The target is a universal stress protein from Halobacteria.

Target sequence: MSDGTDAESEDATGTDRDGGKHVLVPIDRSDQSTEALEHALSEFEGATLTLLHVINPARAGYGAQAGIPTASEEWLKEAEAAADQLFAGAEERAHGHDVDLETTTEVGNPSRLIVEYTEDEDRDIDHVVMGSHGRSGLSRVLLGSVAETVVRRSTVPVTVVR

Starting nanobody sequence: QVQLVETGGGLVQPGGSLRLSCTASGFKSNILFMNWVRQAPGKGLEWLSGISYFAGTRYYADSVKGRFTISRDNAKNTLYLQMNSLQPDDTAVYFCAKPRNNSSKTLGDVPRMHYWGQGTQVTVSS

The predicted pose of the binder on its target:
């Protein structure tokens, strides 16, 4: 062996994910989220992509509905089903790409949870790829509030797709 | 430090009932999917039941369907398993477990369970 380094230049370090980066991709139903996913699929060959969907109970009046269990249960069941559909669509888009896809759902504040994922040493997130807004074409602001917070607070590089 | 702790095991006569509890602590976010798994003497791990955070989706292995009921109290971070019509072949150590990722695809997937309790012994004997 004449080149002097062999562990990283040769191959994997002993895990199923040794072929590339570990990329966090926050997703929802927005067009910009879909564009971010497509960007990650094309630009991070050999990577593991962790798709994160955050169910935000503040948008559903979560605390205000505590006394109406049936309505609250129906909304949460629909949110869970919507997350499953979202992941199924993402898996279809990933077909034919050289990535290892993982999916996860959280309940809570999206910007806080995304930042916490970048800080979690057990996940080894190397990069975040996300959309600039949750709404297509309606904002005068360069970044929506979630993307702005993630860019400011992430412990890893963030790619914002417009 | 994250921790799962099972309680409620014990000795019971055939046909009897027990209710197991599993309390989670130290987790920084909501625990979306929780599972019960058992290990009978000399056997491998057997998944029994799983439940989503939303309690709208509950799953049971065929071996326990109709006899066991899973439930949870999200305010207390506590998972329950009501076990009725217990038989000697239900004798096992019972664990609660959760995967690292909150995905419905990991419900029932014992190899993907990352966090485990220490287990509680259930013995069904006359």
């Amino acid at each position: 062996m004449s080149d002097g380094t062999d562990a990283e230049s040769e191959d994997a370090t002993g895990t199923d994910r040794d072929g590339g980066k570990h990329v966090l991709v926050p997703i929802d139903r927005s067009d910009q989220s879909t564009e971010a996913l497509e960007h990650a699929l094309s630009e991070f060959e050999g990577a593991t992509l962790t798709l994160l969907h955050v169910i935000n109970p503040a948008r559903a009046g979560y605390g205000a509905q505590a006394g109406i269990p049936t309505a609250s249960e129906e909304w949460l069941k629909e949110a869970e089903a919507a997350a499953d559909q979202l992941f199924a669509g993402a898996e279809e888009r990933a077909h034919g790409h050289d990535v290892d896809l993982e999916t996860t759902t959280e309940v809570g504040n999206p910007s806080r949870l995304i930042v916490e994922y970048t800080e979690d040493e057990d996940r080894d997130i190397d990069h975040v790829v996300m959309g600039s807004h949750g709404r297509s074409g309606l904002s005068r602001v360069l970044l929506g509030s979630v993307a702005e917070t993630v860019v400011r607070r992430s412990t890893v590089p963030v790619t914002v797709v417009r | 430090q994250v921790q799962l702790v099972e309680t409620g095991g014990g000795l019971v006569q055939p046909g009897g009932s027990l209710r197991l509890s599993c309390t989670a602590s130290g987790f920084k976010s909501n625990i979306l999917f929780m599972n019960w798994v058992r290990q009978a003497p000399g056997k491998g791990l057997e998944w029994l039941s799983g439940i989503s955070y939303f309690a709208g989706t509950r799953y049971y292995a065929d071996s326990v369907k109709g006899r066991f009921t899973i439930s949870r109290d999200n305010a207390k971070n506590t998972l329950y398993l009501q076990m009725n019509s217990l038989q000697p072949d239900d004798t096992a150590v019972y664990f609660c477990a959760k995967p690292r990722n909150n995905s419905s695809k990991t419900l029932g997937d014992v190899p993907r369970m990352h966090y485990w309790g220490q287990g509680t012994q259930v013995t069904v004997s006359s």

All structures and effects on binding described here are computed estimates, and none has been tested experimentally.

The first variant makes the swaps S52H and Y53E in CDR2 of the starting nanobody, which serves as the initial template. Binder S52 only grazes target E80, and Y53 has no consistent contact. The result is a much poorer predicted binder, and both swaps are dropped. The model finds no reliable placement for it. A bulkier residue at 52 may crowd the interface, or the new glutamate may be repelled by this acidic surface.

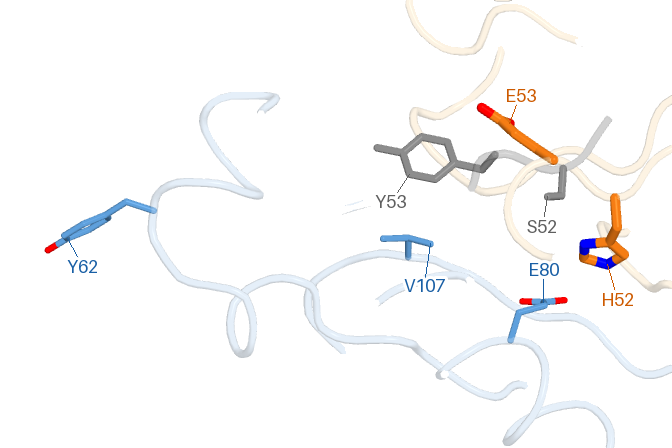
The S52H and Y53E swaps, with old side chains in gray, new ones in orange, and target Y62, E80 and V107 in blue. Throughout, dashed lines are the polar contacts of just the one model drawn; only those that persist from model to model count as bonds in the text.

S104P and K105R change CDR3, where S104 hydrogen bonds to target D84 and K105 forms a salt bridge with target E91. The predicted effect is positive, and this variant becomes the template. Proline gives up the hydrogen bond, but R105 bridges to both D84 and E91 and lies against E91. Binder N102 loses its packing against target T105. Arginine's broad charged group plausibly suits the two helical carboxylates, and proline may stiffen the loop, though their contributions cannot be separated.

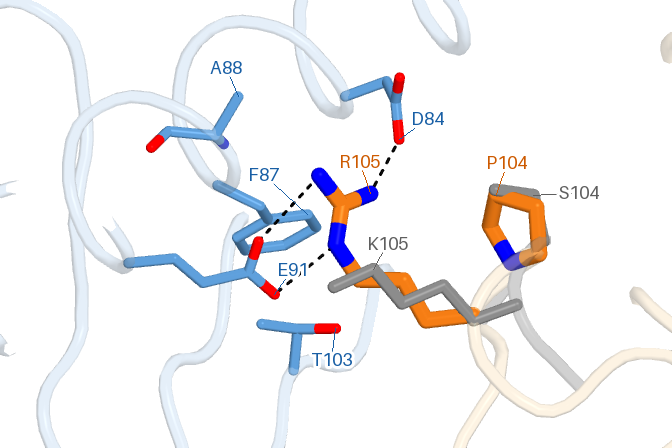
K105R and S104P with target D84, F87, A88, E91 and T103.

S29Q in CDR1 is paired with F54W in CDR2. In the template, S29 hydrogen bonds to target E106, while F54 rests on the hydrophobic target residues L76 and V107. The pair is computed to be strongly unfavorable and is set aside. The nanobody docks differently, with Q29 against target E102 and W54 among target D84, F87, A88, E91 and T103, hydrogen bonding to the last two. The larger indole may fit poorly where phenylalanine sits, and its new contacts apparently do not compensate.

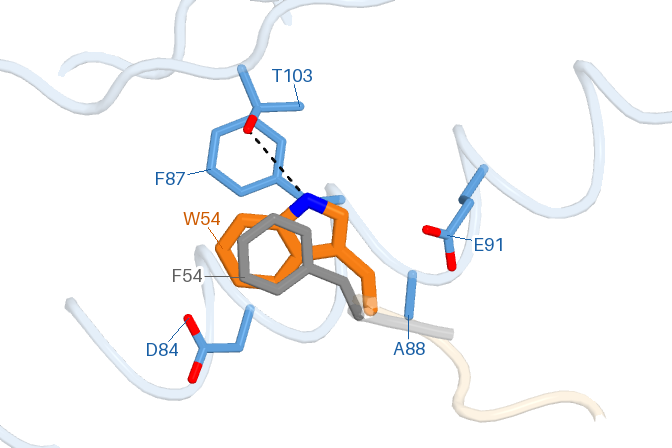
F54W with target D84, F87, A88, E91 and T103, the old binder superimposed on the new pose.

S52Y and F54Y place tyrosines where S52 brushes target E80 and F54 covers target L76 and V107. They are predicted to destabilize the complex greatly, so the template stays. No dependable binding arrangement emerges. Both swaps tried at 52 enlarge a small residue, which suggests limited room, although a hydroxyl at 54 could also be costly beside hydrophobic side chains.

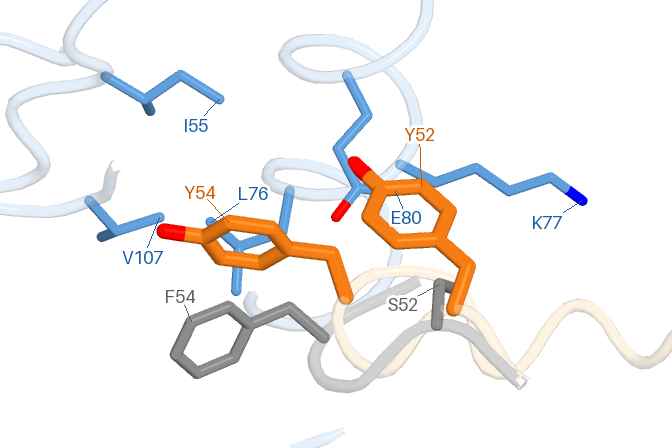
F54Y and S52Y overlaid on the earlier pose, with target I55, L76, K77, E80 and V107.

F33Y and R58T alter two binder residues that have no persistent contact with the target. This variant is a better predicted binder, and both swaps are carried forward. Y33 packs against target E80 and hydrogen bonds to it, while T58 stays unengaged. Binder F54 also gains contact with target I55, and binder N102 settles back against target T105. The tyrosine hydroxyl, a good donor for a carboxylate, offers the likeliest explanation, but it is not tested apart from R58T.

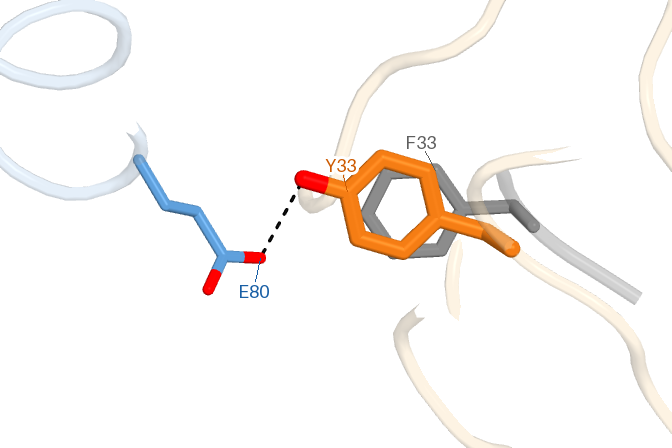
F33Y beside target E80.

N101H comes with R105K, a return to lysine. Binder N101 hydrogen bonds to target E102 and R123 and lies against target T104, while R105 pairs with target D84 and E91. The predicted effect is negative, and neither swap is kept. H101 retains E102 and T104 but loses the bond to R123, and K105 reaches only E91. The hydrogen bond from binder S103 to target T103 also disappears. A thinner polar network along CDR3 may account for the decline.

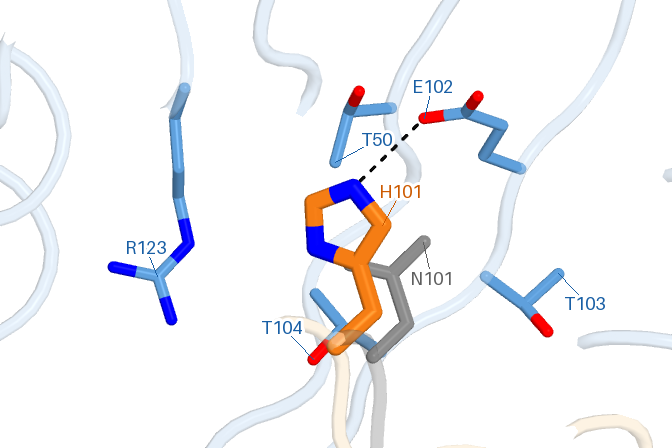
N101H with target T50, E102, T103, T104 and R123.

N101F and R105S replace the same residues, removing the amide that links target E102 and R123 and the charge that meets target D84 and E91. Together they are predicted to be harmless but to offer no advantage, so the template is unchanged. F101 spreads over target T50, E102, T104, Y117 and R123, while S105 has no lasting partner. Binder R100 and R112 gain salt bridges to target D124 and E102, respectively, and binder Y115 meets target D122. These gains may offset the lost polar contacts.

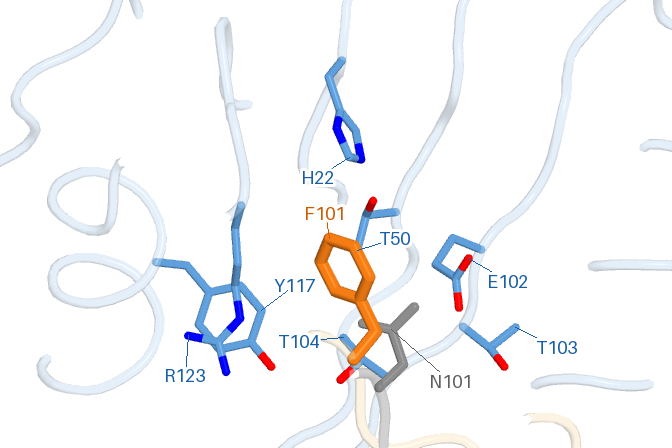
N101F among target T50, E102, T104, Y117 and R123.

F54L is combined with N101Y. The ring of F54 touches target I55, L76, E80 and V107, and N101 bonds to target E102 and R123. This combination is predicted to be very harmful and is discarded. L54 reaches only L76 and E80, and Y101 lies on target E102 and T104 without the hydrogen bonds. Binder R100 loses its hold on target R123, and binder N102 its bond to target E106, although binder S52 and S103 gain contacts. Reduced hydrophobic coverage and a disturbed CDR3 could both contribute.

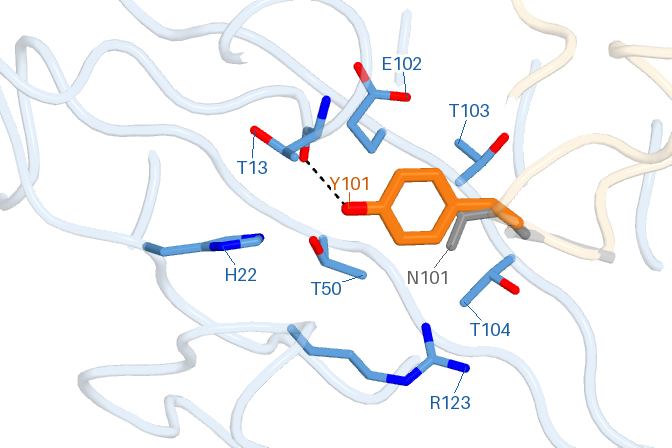
N101Y with target T50, E102, T104 and R123.

N30S and N101V replace two asparagines: N30 lightly touches target E106 and V107, while N101 links target E102 and R123. The variant is a far poorer predicted binder and is not adopted. S30 keeps the same marginal contacts, and V101 packs against target E102 and T104 without hydrogen bonding. Binder R100 again loses target R123, and binder S103 loses its bond to target T103. Valine may be a poor fit because it offers neither asparagine's polar groups nor phenylalanine's reach.

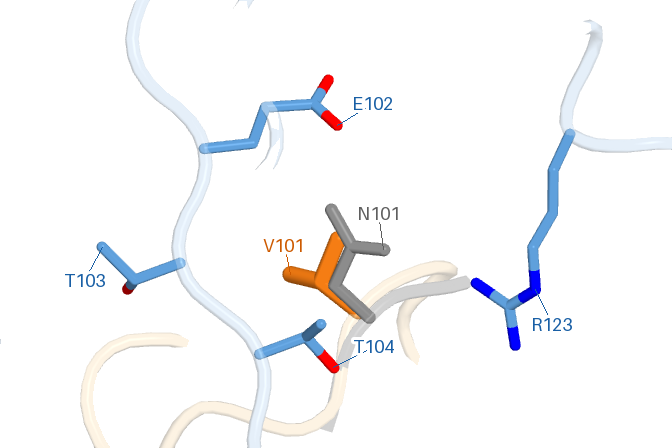
N101V beside target E102, T103, T104 and R123.

I31L and A55G affect CDR1 and CDR2. I31 has no regular target partner, and A55 leans on target K77. The swaps are predicted to stabilize the complex, and both enter the template. L31 remains out of contact, and G55 only skims target E73 and K77. Binder N30 now packs against target E106 and forms hydrogen bonds with it and with the backbone of target V107, while binder S29 releases E106. The swapped residues' own contacts do not explain the gain, which may come from a small adjustment of the loops.

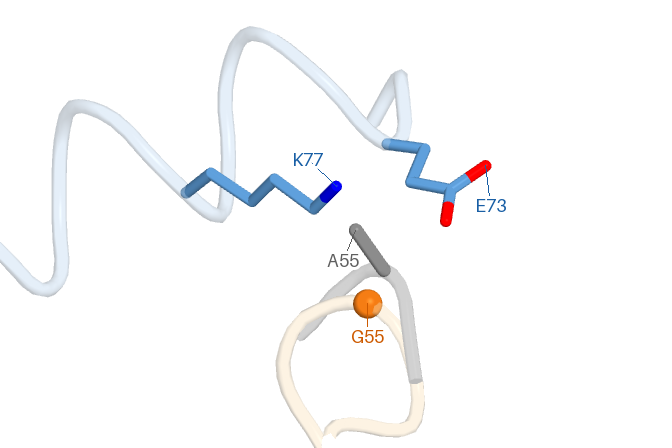
A55G with target E73 and K77.

L32Y is tried with P111A. Binder L32 sits on target strand residues T105 and V107, whereas P111 makes no sustained contact. The predicted effect is strongly negative, and the template is retained. Y32 keeps both partners and adds target E80, but binder F54 loses target I55 and binder Y115 loses its packing against target D122. The larger ring may displace F54, and removing proline may loosen CDR3.

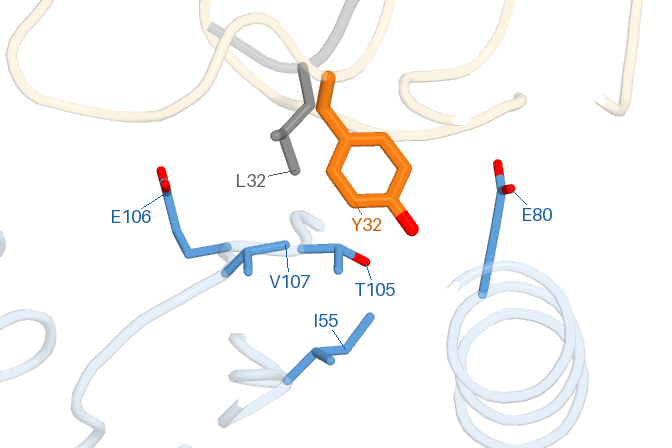
L32Y with target I55, E80, T105, E106 and V107.

Another variant joins K28T to N101V. K28 makes only glancing contact with target R112 and E116, and N101 still bonds to target E102 and R123. This pair is computed to be highly unfavorable and is left behind. Its placement is too uncertain for contacts to be read. Both variants containing V101 fare badly, which casts suspicion on valine, although each carries a second swap.

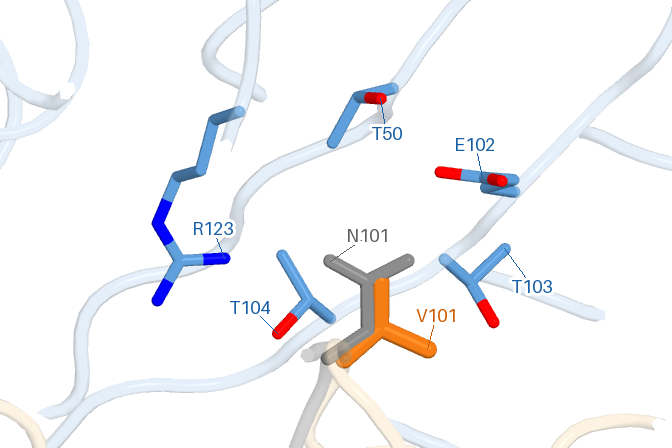
N101V with target T50, E102, T103, T104 and R123.

R105Y and Y115A both lie in CDR3. In the current template, R105 forms a salt bridge with target E91, and Y115 packs against and hydrogen bonds to target D122. A much poorer predicted binder results, so neither swap is taken up. Y105 merely brushes target E91 and T103, and A115 has no stable contact. Unlike the variant containing R105S, this one gains nothing elsewhere, so releasing two acidic target residues probably goes uncompensated.

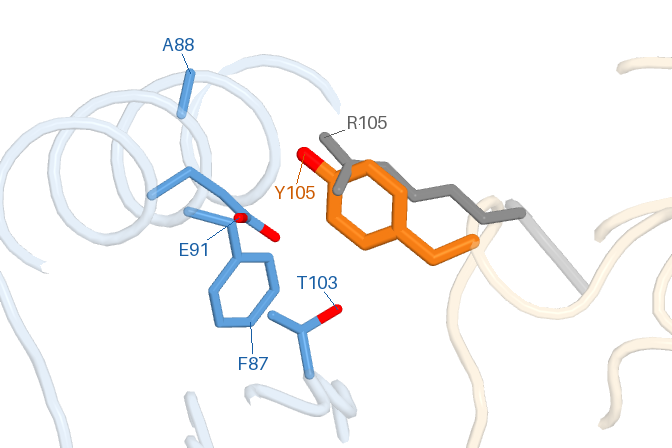
R105Y with target F87, A88, E91 and T103.

K28T is next paired with L32F. K28 sits at the fringe of target R112 and E116, and L32 rests on target T105 and V107. The swaps are predicted to destabilize the complex severely and are rejected. The nanobody shifts, leaving T28 unengaged and F32 on V107 alone. Binder F54 trades target I55 for K77, and although binder R105 gains packing against target E91, binder R100 and N102 lose hydrogen bonds to target D122 and E106. Both aromatic swaps at 32 coincide with F54 leaving I55, suggesting that a ring crowds this patch.

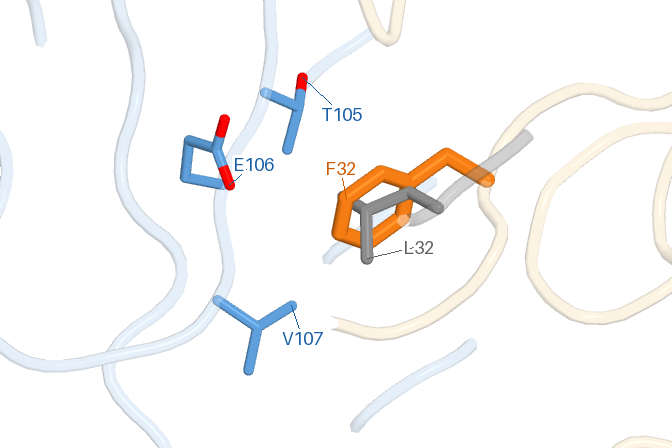
L32F beside target T105, E106 and V107.

Y53I and N102I introduce isoleucines into CDR2 and CDR3. Y53 lies against target L76. N102 pairs backbone to backbone with target T105, packs against it, and makes further hydrogen bonds to target T104, E106 and the T105 backbone. The swaps are predicted to be very harmful, and the template stands. The model cannot place this variant with confidence. Isoleucine lacks the amide that helps N102 fasten onto the target strand, a plausible cause, though losing the Y53 ring may also matter.

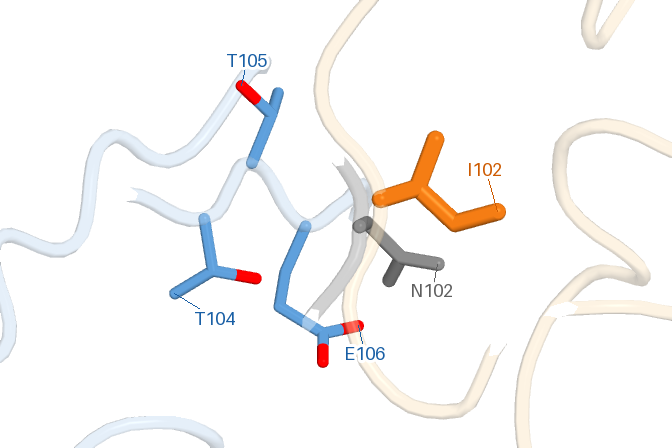
N102I with target T104, T105 and E106.

The best design overall carries I31L, F33Y, A55G, R58T, S104P and K105R. It is a far better predicted binder than the starting nanobody, and its interface is modeled with moderate confidence.

Final sequence: QVQLVETGGGLVQPGGSLRLSCTASGFKSNLLYMNWVRQAPGKGLEWLSGISYFGGTTYYADSVKGRFTISRDNAKNTLYLQMNSLQPDDTAVYFCAKPRNNSPRTLGDVPRMHYWGQGTQVTVSS

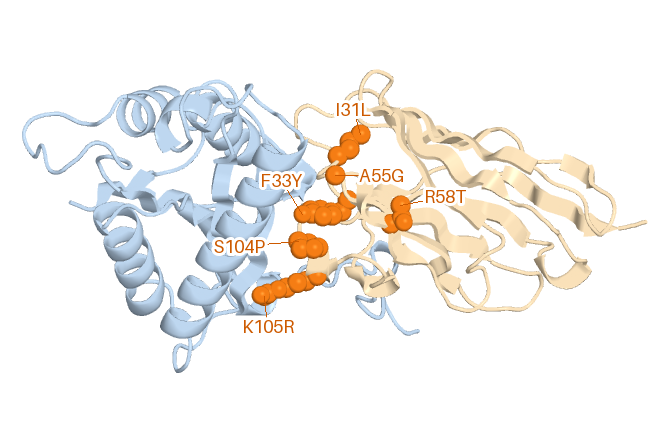
The final complex, with the target in pale blue, the binder in pale orange and side chains that differ from the start as orange spheres.

The predictions favor a binder that hydrogen bonds along the target strand from E102 to V107, covers the neighboring hydrophobic patch and offers donors or positive charge to the surrounding acidic residues. Along the strand, the favored binder residues are the asparagines N30, N101 and N102. Phenylalanine at 101 is tolerated alongside R105S, apparently through broader packing. On the patch formed by target I55, L76 and V107, the models prefer binder L32, Y53 and F54. Around it, binder Y33 meets target E80, R105 meets target E91, and R100 and Y115 meet target D122, with R100 also holding target R123. Binder L31, G55, T58 and P104 belong to favorable pairs but make little direct contact, so their individual value is uncertain.

The predictions weigh against aromatic rings at binder position 32, bulky residues at 52, replacing F54 with leucine, tyrosine or tryptophan, and putting valine, tyrosine or histidine at 101. They also disfavor isoleucines at 53 and 102 and the joint loss of R105 and Y115. Because every variant changes two residues, each single-position preference remains an inference.